The binder, an antibody Fv, covers a largely helical surface on a DUF3168 domain-containing protein from Croceicoccus. The patch joins a stretch near the start of the target sequence, running from helix through a loop into a strand, with one face of a later helix. All structures and binding outcomes described here are computed predictions, not laboratory measurements.

Target sequence: MEIELRSVMLNAFADNPVLSSELNSITEEAPARASLPWLAITTSASTDWSHKTGRGREIRVAVELQCRGDDPATAALLVRRIEKAIEDISEEQDGFTIVSAHFLRARTEQRRPAVRAILFEYRFRLLAH

Starting binder: VH: QVQLQQSGADLVRPGASVKLSCTASGFTGDFLVIHWVKQRPEQGLEWIGRINLNSGDTKYAPKFQDKATLTADTSSNTAYLQLSSLTSEDTAVYYCGRWNKAISWGQGTTLTVSS VL: DIVMTQSQKLMSTSVGDRVSITCKASQIIEEELAWYQQKPGQSPKPLIYLASNRHTGVPDRFTGSGSGTDFTLTINNVQSDDLADYFCLQYYASPLTFGAGTKLELK

Backbone model:
């Protein structure tokens, strides 16, 4: 379920018109060489969330947006659209149901004078079909 | 600059199937998502669906789920629209497109379904 | 499905005039709206994205405005080359949906 969820998230980001137009890369790991801005699913971790009625997983996923530090309007646009893309993921998936997708936290980091990183963390709860 | 080249005009009989193609050139990104639309003079533009060429993931408008099948060949950056059980209602111009701020369209393929 | 309504199907104007073409969404779509120009025998060409941003190469006389549900494409100083159909497209939600179009003709 974790690998499948990460794939669902990448497709959701690529399918978002604003994200697909503005981002130079949408990947599972931070790209070694990509122009800003880019988006990556950096880490994930899963724990058992099974019930008497079925198997489940709780998955925490970290997503990183890196953008130019001198372009706050584009950064704000991208943040809103990342959140929208996650919220728009269909509950029913091939092989599992997304019971919940919960925003945990986001923080902004200045990596260099010209580089802003925005880190998102979400918690998903899935039930196997 | 990415250019979308679509297959040529086609004339087919009712009941047949057809496979239209859309080839991207000049693409340098990590992912490519191709959209398909149908245009008829009286009904305007209708979104059929889209395919992610890298993953094969598809999404369809509900009215086209039983009519259209989207596939891709990633080695040639080519997307395909297959239309089945053709009727006169399928006579239209079909466009493929990709997001570049807005959707930028290929040149279109005219499909005529006639006895 | 989000319905996009262009209430004006045909507009007649003269060179040098200012015209406004409207598009209304059946629900809030924020700014996820594009405008297209289509001339006979050609594919649609993008004019405006995100309601108000001009696409590459589009003259300044084309401006887009609005947000939420009510959107306007304004053509200042209409040229004879602006004879075309004009469509809106919402891309806020699947399925993507288009307005029925407004045909601009010159006297």
């Amino acid at each position: 379920m974790e690998i499948e969820l990460r794939s669902v998230m990448l497709n959701a980001f690529a399918d978002n018109p604003v994200l697909s137009s503005e981002l130079n890369s949408i990947t599972e790991e931070a790209p070694a060489r990509a122009s800003l801005p880019w988006l990556a699913i950096t880490t994930s971790a899963s724990t058992d969330w099974s019930h008497k009625t079925g198997r489940g997983r709780e998955i925490r996923v970290a997503v990183e947006l890196q953008c130019r530090g001198d372009d706050p309007a584009t950064a704000a646009l991208l943040v809103r659209r990342i959140e929208k893309a996650i919220e728009d993921i269909s509950e029913e998936q091939d092989g599992f149901t997304i019971v919940s997708a919960h925003f945990l936290r986001a923080r902004t980091e200045q990596r260099r004078p010209a580089v802003r990183a925005i880190l998102f963390e979400y918690r998903f709860r899935l039930l196997a079909h | 600059q990415v250019q979308l080249q679509q297959s040529g005009a086609d004339l087919v009989r009712p009941g047949a199937s057809v496979k239209l193609s859309c080839t991207a050139s000049g693409f340098t990104g990590d992912f490519l998502v191709i959209h398909w639309v149908k245009q008829r003079p009286e009904q305007g533009l209708e979104w059929i669906g889209r395919i992610n060429l890298n993953s094969g993931d598809t999404k369809y408008a509900p009215k086209f789920q039983d009519k259209a099948t989207l596939t891709a060949d990633t080695s040639s950056n080519t997307a395909y629209l297959q239309l089945s059980s053709l009727t006169s209602e399928d006579t239209a111009v079909y466009y493929c497109g990709r997001w570049n701020k807005a959707i930028s369209w290929g040149q279109g393929t005219t499909l005529t379904v006639s006895s | 499905d989000i319905v996009m309504t262009q209430s004006q199907k045909l507009m007649s104007t003269s060179v040098g005039d200012r015209v406004s073409i409207t598009c209304k969404a059946s629900q809030i779509i924020e700014e996820e709206l594009a405008w297209y120009q289509q001339k006979p025998g050609q594919s649609p060409k993008p004019l405006i994205y995100l309601a108000s941003n001009r696409h590459t190469g589009v003259p300044d006389r084309f401006t887009g405005s609005g947000s939420g549900t009510d959107f306007t494409l304004t053509i200042n100083n209409v040229q004879s080359d602006d004879l075309a159909d004009y469509f809106c497209l919402q891309y806020y939600a699947s399925p993507l949906t288009f307005g029925a179009g407004t045909k601009l003709e010159l006297k």

Residues are numbered sequentially along each chain, and those labelled heavy or light belong to the binder. In the starting model, the heavy chain meets the early stretch, from target Asn11 to Ile26, while the light chain reaches target Pro17, Arg81 and Lys84. Each trial adds a mutation to the best design so far, called the reference, and is compared with it.

## Trial 1: heavy Trp99Arg

Once heavy Trp99Arg is introduced, the binder is predicted to become a much weaker one. In the reference, this CDR-H3 tryptophan lies against target Pro17. With arginine, the model cannot place the binder with confidence, so there are no reliable new contacts to compare. A flat aromatic ring is a good partner for proline, and a flexible, charged side chain probably cannot replace it. The starting design remains the reference.

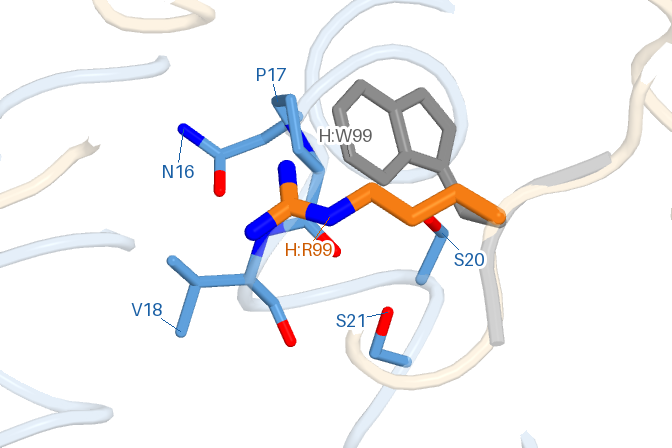
Heavy Trp99Arg, overlaid on the earlier design's pose near target Pro17, Val18 and Ser21, with the old side chain gray, the new one orange and target residues blue. The close-ups each come from a single predicted structure, whose polar contacts are dashed; the text counts only contacts that most of the models share.

## Trial 2: light Glu32Asp

Bearing light Glu32Asp, the binder is predicted to bind more strongly. The CDR-L1 glutamate both packs against target Arg81 and forms a salt bridge with it. Aspartate, one methylene shorter, gives up the packing but keeps the bridge, and elsewhere heavy Asp30 settles against target Ser25. The shorter side chain may hold the same charge in place with less flexibility to lose on binding. This design becomes the reference.

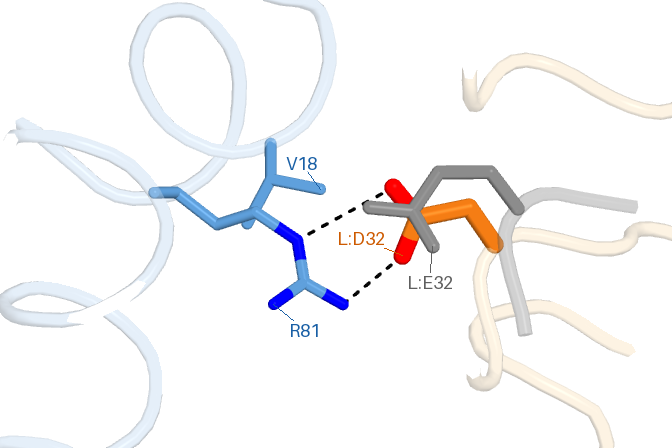
Light Glu32Asp beside target Val18 and Arg81.

## Trial 3: heavy Asn52Ser

The heavy Asn52Ser mutation leaves predicted affinity about the same. In the current reference, this CDR-H2 asparagine only grazes target Asn11 and Ala14, and serine makes no lasting contact. Heavy Asp30 also lets go of target Ser25, and heavy Phe31 of target Ser20, without evident cost. A small, neutral polar residue seems acceptable here, but with no gain, asparagine stays.

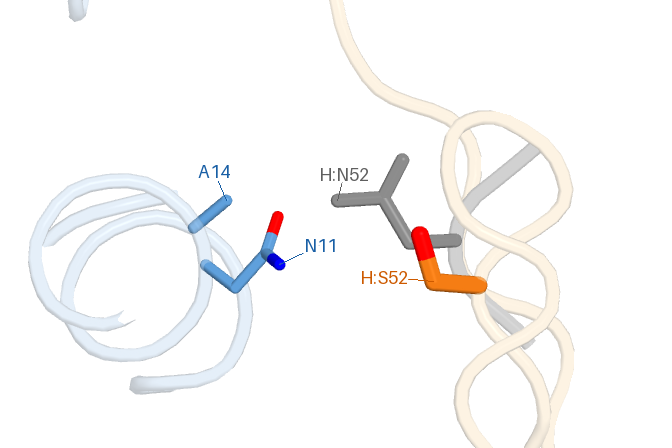
Heavy Asn52Ser near target Asn11 and Ala14.

## Trial 4: heavy Asn100Asp

With heavy Asn100Asp, the binder is expected to hold the target more tightly. This CDR-H3 position only brushes target Ser21 with either side chain, so its own contacts do not explain the gain. The changes lie elsewhere: heavy Val33 packs against target Ala14, while heavy Asn52 hydrogen-bonds to target Asn11 and heavy Asp57 rests against it. The new charge may act indirectly, by adjusting how the heavy loops sit. The mutation joins light Glu32Asp in the reference.

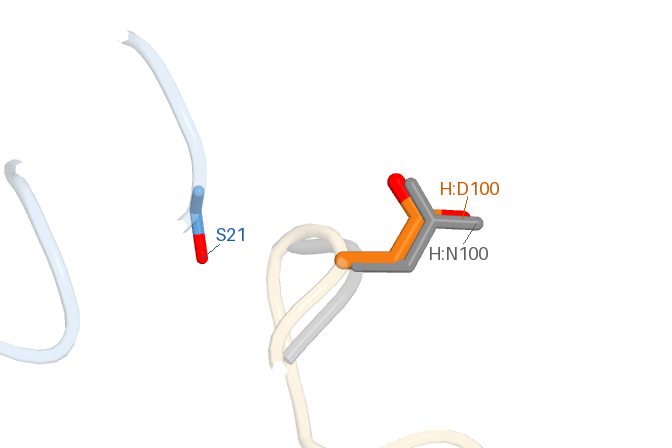
Heavy Asn100Asp next to target Ser21.

## Trial 5: heavy Phe31Asn

Once heavy Phe31Asn is introduced, the modelled binding becomes weaker. The CDR-H1 phenylalanine spans target Ala14, Ser20, Ser25 and Ile26, bridging the helical region and the strand. Asparagine reaches only Ala14, packing against it and hydrogen-bonding to its backbone. Heavy Asp30 loses target Ser25, and heavy Val33 loses target Ala14. The new hydrogen bond apparently cannot make up for the ring's broad coverage, and phenylalanine is kept.

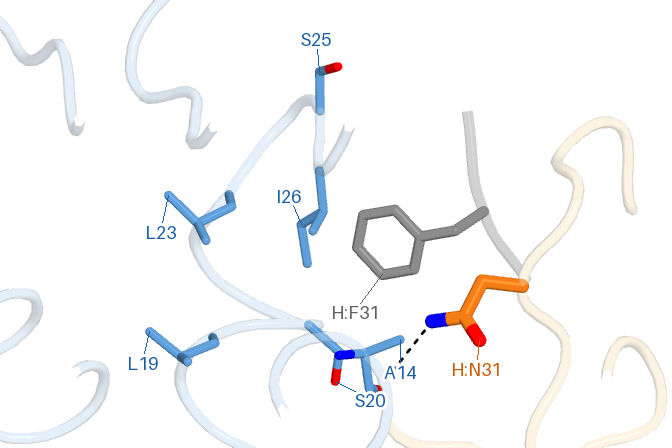
Heavy Phe31Asn among target Ala14, Ser20, Ser25 and Ile26.

## Trial 6: heavy Val33Leu

Bearing heavy Val33Leu, the binder is predicted to bind less strongly. Valine in CDR-H1 meets the methyl group of target Ala14, whereas the longer leucine lies against charged Asp15. The light chain gains packing on target Val18, Leu77 and Arg81, but heavy Asn52 and Ser55 lose their hydrogen bonds to target Asn11, and heavy Asp30 no longer packs against target Ser25. The extra bulk may shift the binder away from its polar partners. The reference keeps valine.

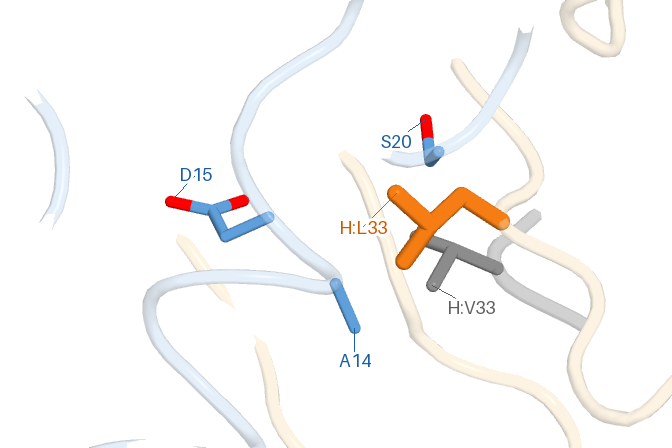
Heavy Val33Leu near target Ala14, Asp15 and Ser20.

## Trial 7: light Glu31Thr

The light Glu31Thr mutation has little effect on computed affinity. The CDR-L1 glutamate forms salt bridges with target Arg80 and Arg81, while threonine merely skims Arg81. Salt bridges can look important yet add little, since charged groups must give up water to pair. Light Asp32 also remains to partner Arg81, which may cushion the loss. The reference is unchanged.

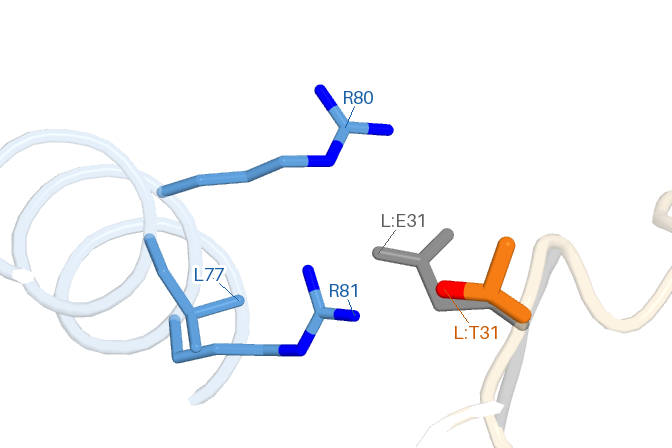
Light Glu31Thr facing target Leu77, Arg80 and Arg81.

## Trial 8: light Tyr91Phe

With light Tyr91Phe, the binder is expected to hold the target more loosely. The CDR-L3 tyrosine packs against target Pro17, and phenylalanine keeps that contact while adding Val18. Heavy Trp99 gains hydrogen bonds to target Ser21 and the Pro17 backbone. In exchange, the heavy chain loses the Lys101 salt bridge to target Glu22, the Asn52 hydrogen bond to target Asn11 and the Val33 packing on target Ala14. Although the hydroxyl has no identified bond to the target, it may help set the binder's position. Tyrosine stays.

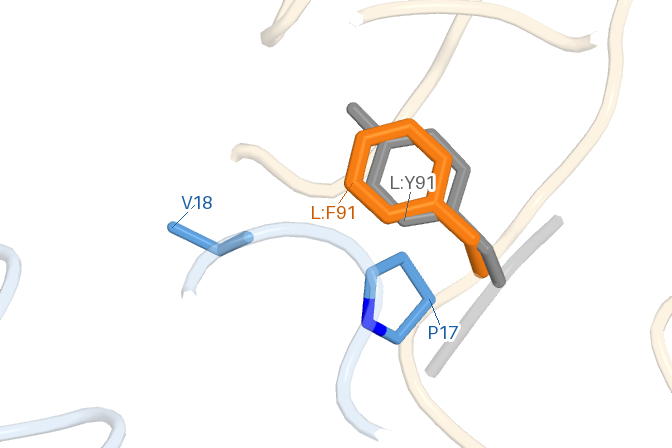
Light Tyr91Phe beside target Pro17 and Val18.

## Trial 9: heavy Phe31Trp

Once heavy Phe31Trp is introduced, the binder becomes weaker in the prediction. Tryptophan retains the packing against target Ala14, Ser20 and Ile26 but loses Ser25. Light Leu50 gains contact with target Leu77, yet heavy Asp30 and Val33 lose their partners, just as with asparagine at position 31. Since both a smaller polar residue and a larger aromatic fall short, the site seems to select for shape as well as hydrophobicity. Phenylalanine is retained.

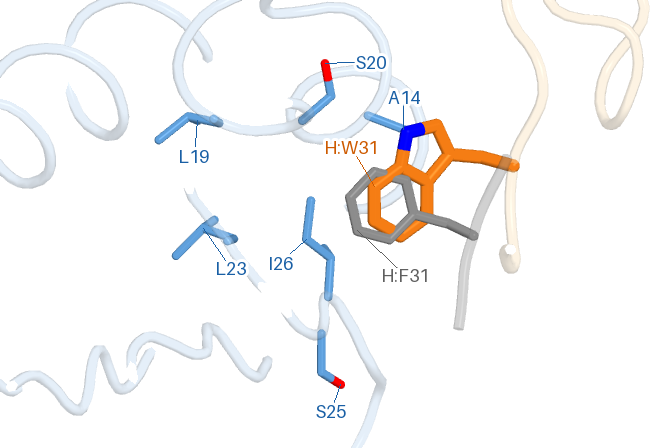
Heavy Phe31Trp among target Ala14, Ser20, Ser25 and Ile26.

## Trial 10: light Leu50Ala

Bearing light Leu50Ala, the binder is predicted to bind far less strongly. The CDR-L2 leucine makes only glancing contact with target Val18, Leu77 and Arg81, and alanine makes none that persists. Light Glu31 also loses its salt bridges to target Arg80 and Arg81, but trial 7 suggests that this alone would not cause so large a drop. Leucine may fill space between the target's helices or support the neighboring light loop. It remains in the reference.

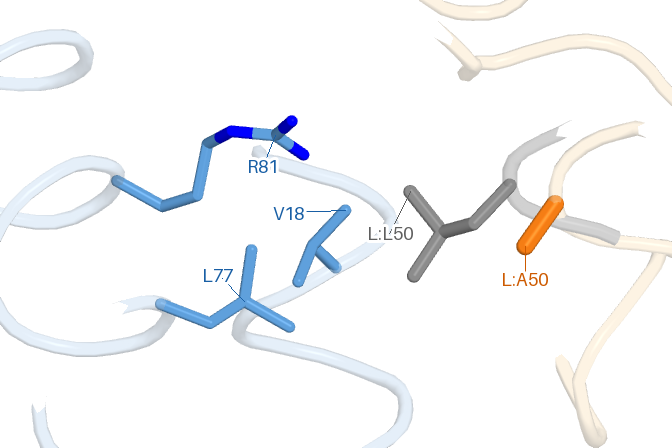
Light Leu50Ala near target Val18, Leu77 and Arg81.

## Trial 11: heavy Asn52Asp

The heavy Asn52Asp mutation severely compromises predicted affinity. Asparagine hydrogen-bonds to target Asn11 in this reference, whereas aspartate finds no stable partner. Heavy Asp30 and Val33 lose their contacts too, while light Leu50 and Tyr91 gain packing on target Leu77 and Val18, respectively. Serine, tried on an earlier reference, also lacked contacts but was tolerated. That points to the negative charge, which may be unwelcome near target Asp15 and heavy Asp57. Asparagine stays.

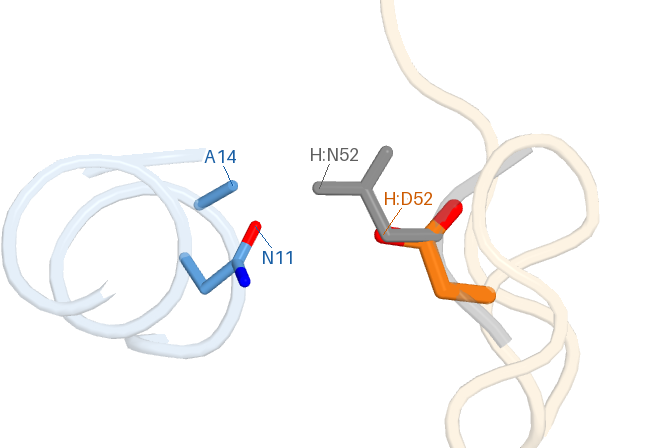
Heavy Asn52Asp near target Asn11 and Ala14.

## Trial 12: heavy Asp57Met

With heavy Asp57Met, the modelled binding is looser. Both side chains at this CDR-H2 position pack against target Asn11, and nothing else changes noticeably, so the contacts leave the result unexplained. A hydrophobic methionine may simply be a poorer match for this polar spot. The reference keeps aspartate.

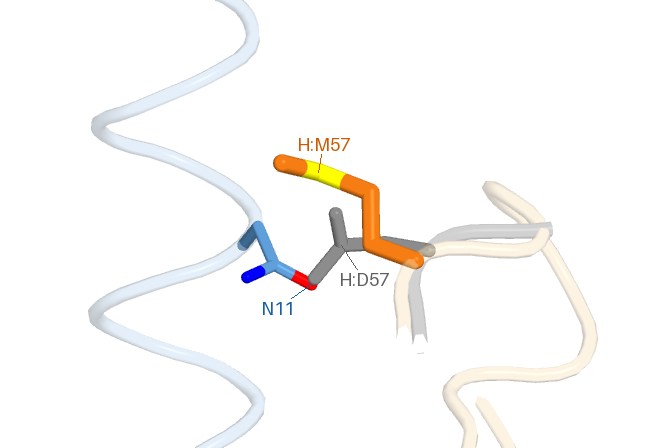
Heavy Asp57Met against target Asn11.

## Trial 13: heavy Asp30Gly

Once heavy Asp30Gly is introduced, the binder is predicted to become weaker. The CDR-H1 aspartate hydrogen-bonds to target Ser25 and packs against it, while glycine offers no consistent contact. Heavy Phe31 also slips from target Ser20 and Ile26, and heavy Val33 from target Ala14. The Ser25 contact disappeared without penalty in trial 3, so part of the cost here may come from glycine loosening the loop that presents these neighbors. Aspartate is kept.

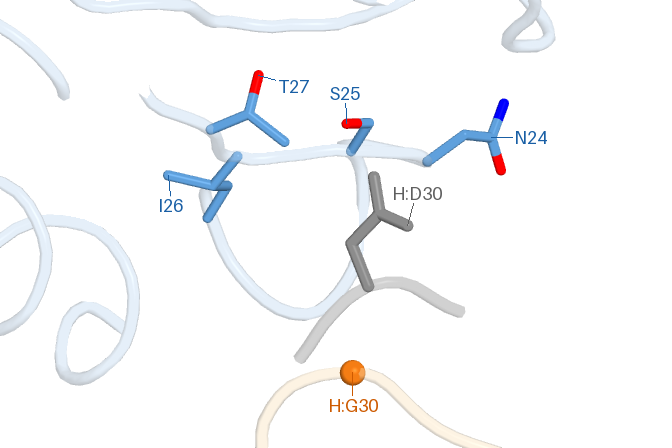
Heavy Asp30Gly alongside target Asn24, Ser25, Ile26 and Thr27.

## Trial 14: heavy Gly29Lys

Bearing heavy Gly29Lys, the binder is expected to bind more strongly. Glycine in CDR-H1 scarcely reaches target Asn24. Lysine packs against that residue and hydrogen-bonds to the backbone of target Ser20, Ser21 and Leu23, where a helix gives way to a loop. Carbonyl oxygens at a helix's C-terminal end lack their usual helical partners, and lysine's positive amino group probably caps them. This design becomes the reference.

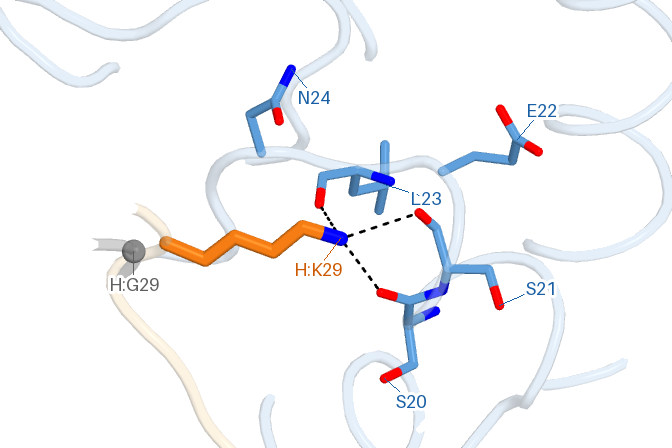
Heavy Gly29Lys near target Ser20, Ser21, Leu23 and Asn24.

## Trial 15: light Asp32Trp

The light Asp32Trp mutation lowers predicted affinity. Tryptophan trades the salt bridge with target Arg81 for packing against Pro17, Val18 and Arg81. Light Glu31 loses its bridge to target Arg80, and light Tyr92 loses both its packing and its backbone hydrogen bond with target Lys84. The large ring seems to disturb the light chain's polar contacts more than its added surface repays. The reference keeps aspartate.

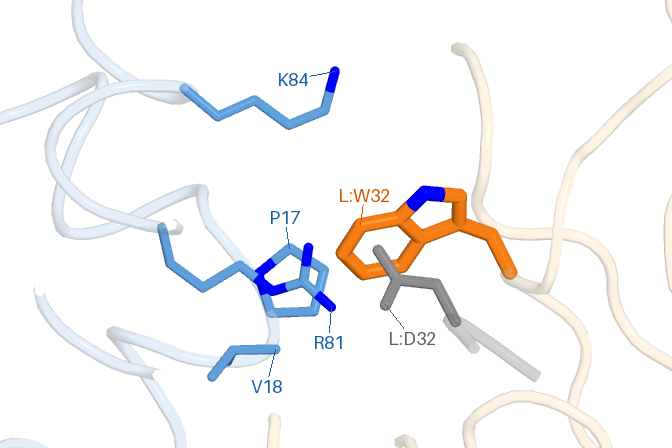
Light Asp32Trp among target Pro17, Val18, Arg81 and Lys84.

## The resulting design

The best design is that of trial 14, carrying heavy Gly29Lys/Asn100Asp and light Glu32Asp. It is predicted to bind much more strongly than the starting Fv, and its interface is modelled with confidence.

Final binder: VH: QVQLQQSGADLVRPGASVKLSCTASGFTKDFLVIHWVKQRPEQGLEWIGRINLNSGDTKYAPKFQDKATLTADTSSNTAYLQLSSLTSEDTAVYYCGRWDKAISWGQGTTLTVSS VL: DIVMTQSQKLMSTSVGDRVSITCKASQIIEEDLAWYQQKPGQSPKPLIYLASNRHTGVPDRFTGSGSGTDFTLTINNVQSDDLADYFCLQYYASPLTFGAGTKLELK

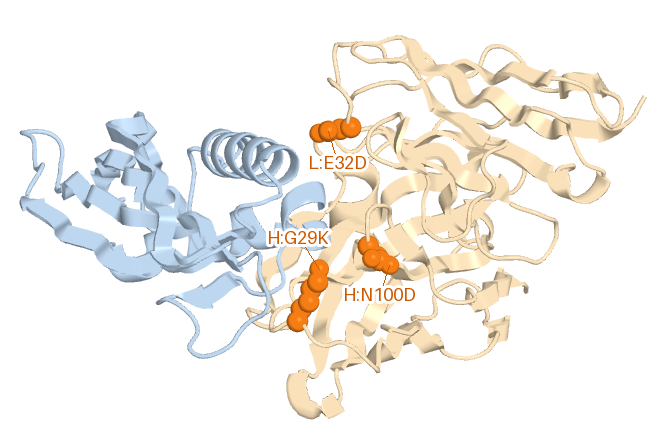
The whole final complex, with the target pale blue, the binder pale orange and the side chains that differ from the start shown as orange spheres.

## What this target asks of a binder

Around target Pro17, the predictions favor aromatic rings, with tryptophan at heavy 99 and tyrosine at light 91. In CDR-H1, they favor lysine at heavy 29 for the helix end, aspartate at 30 for target Ser25, phenylalanine at 31 for the surface around target Ser20 and Ile26, and compact valine at 33 for target Ala14. Light Leu50 and heavy Asp100 are preferred despite their scant direct contact.

Near target Asn11, the predictions favor a neutral polar residue at heavy 52 and aspartate over methionine at heavy 57. Target Arg81 is best served by a short acidic side chain at light 32, while the charge at light 31 appears dispensable. In the final model, heavy Arg50 and Lys59 pair with target Asp15, heavy Lys101 with target Glu22, and light Tyr92 with target Lys84, though no trial mutates these positions.

The changes the predictions disfavor most are arginine at heavy 99, a negative charge at heavy 52 and trimming light 50 to alanine. They also argue against glycine at heavy 30, removing the hydroxyl at light 91, and extra bulk at heavy 31, heavy 33 or light 32, where new packing comes at the expense of existing contacts.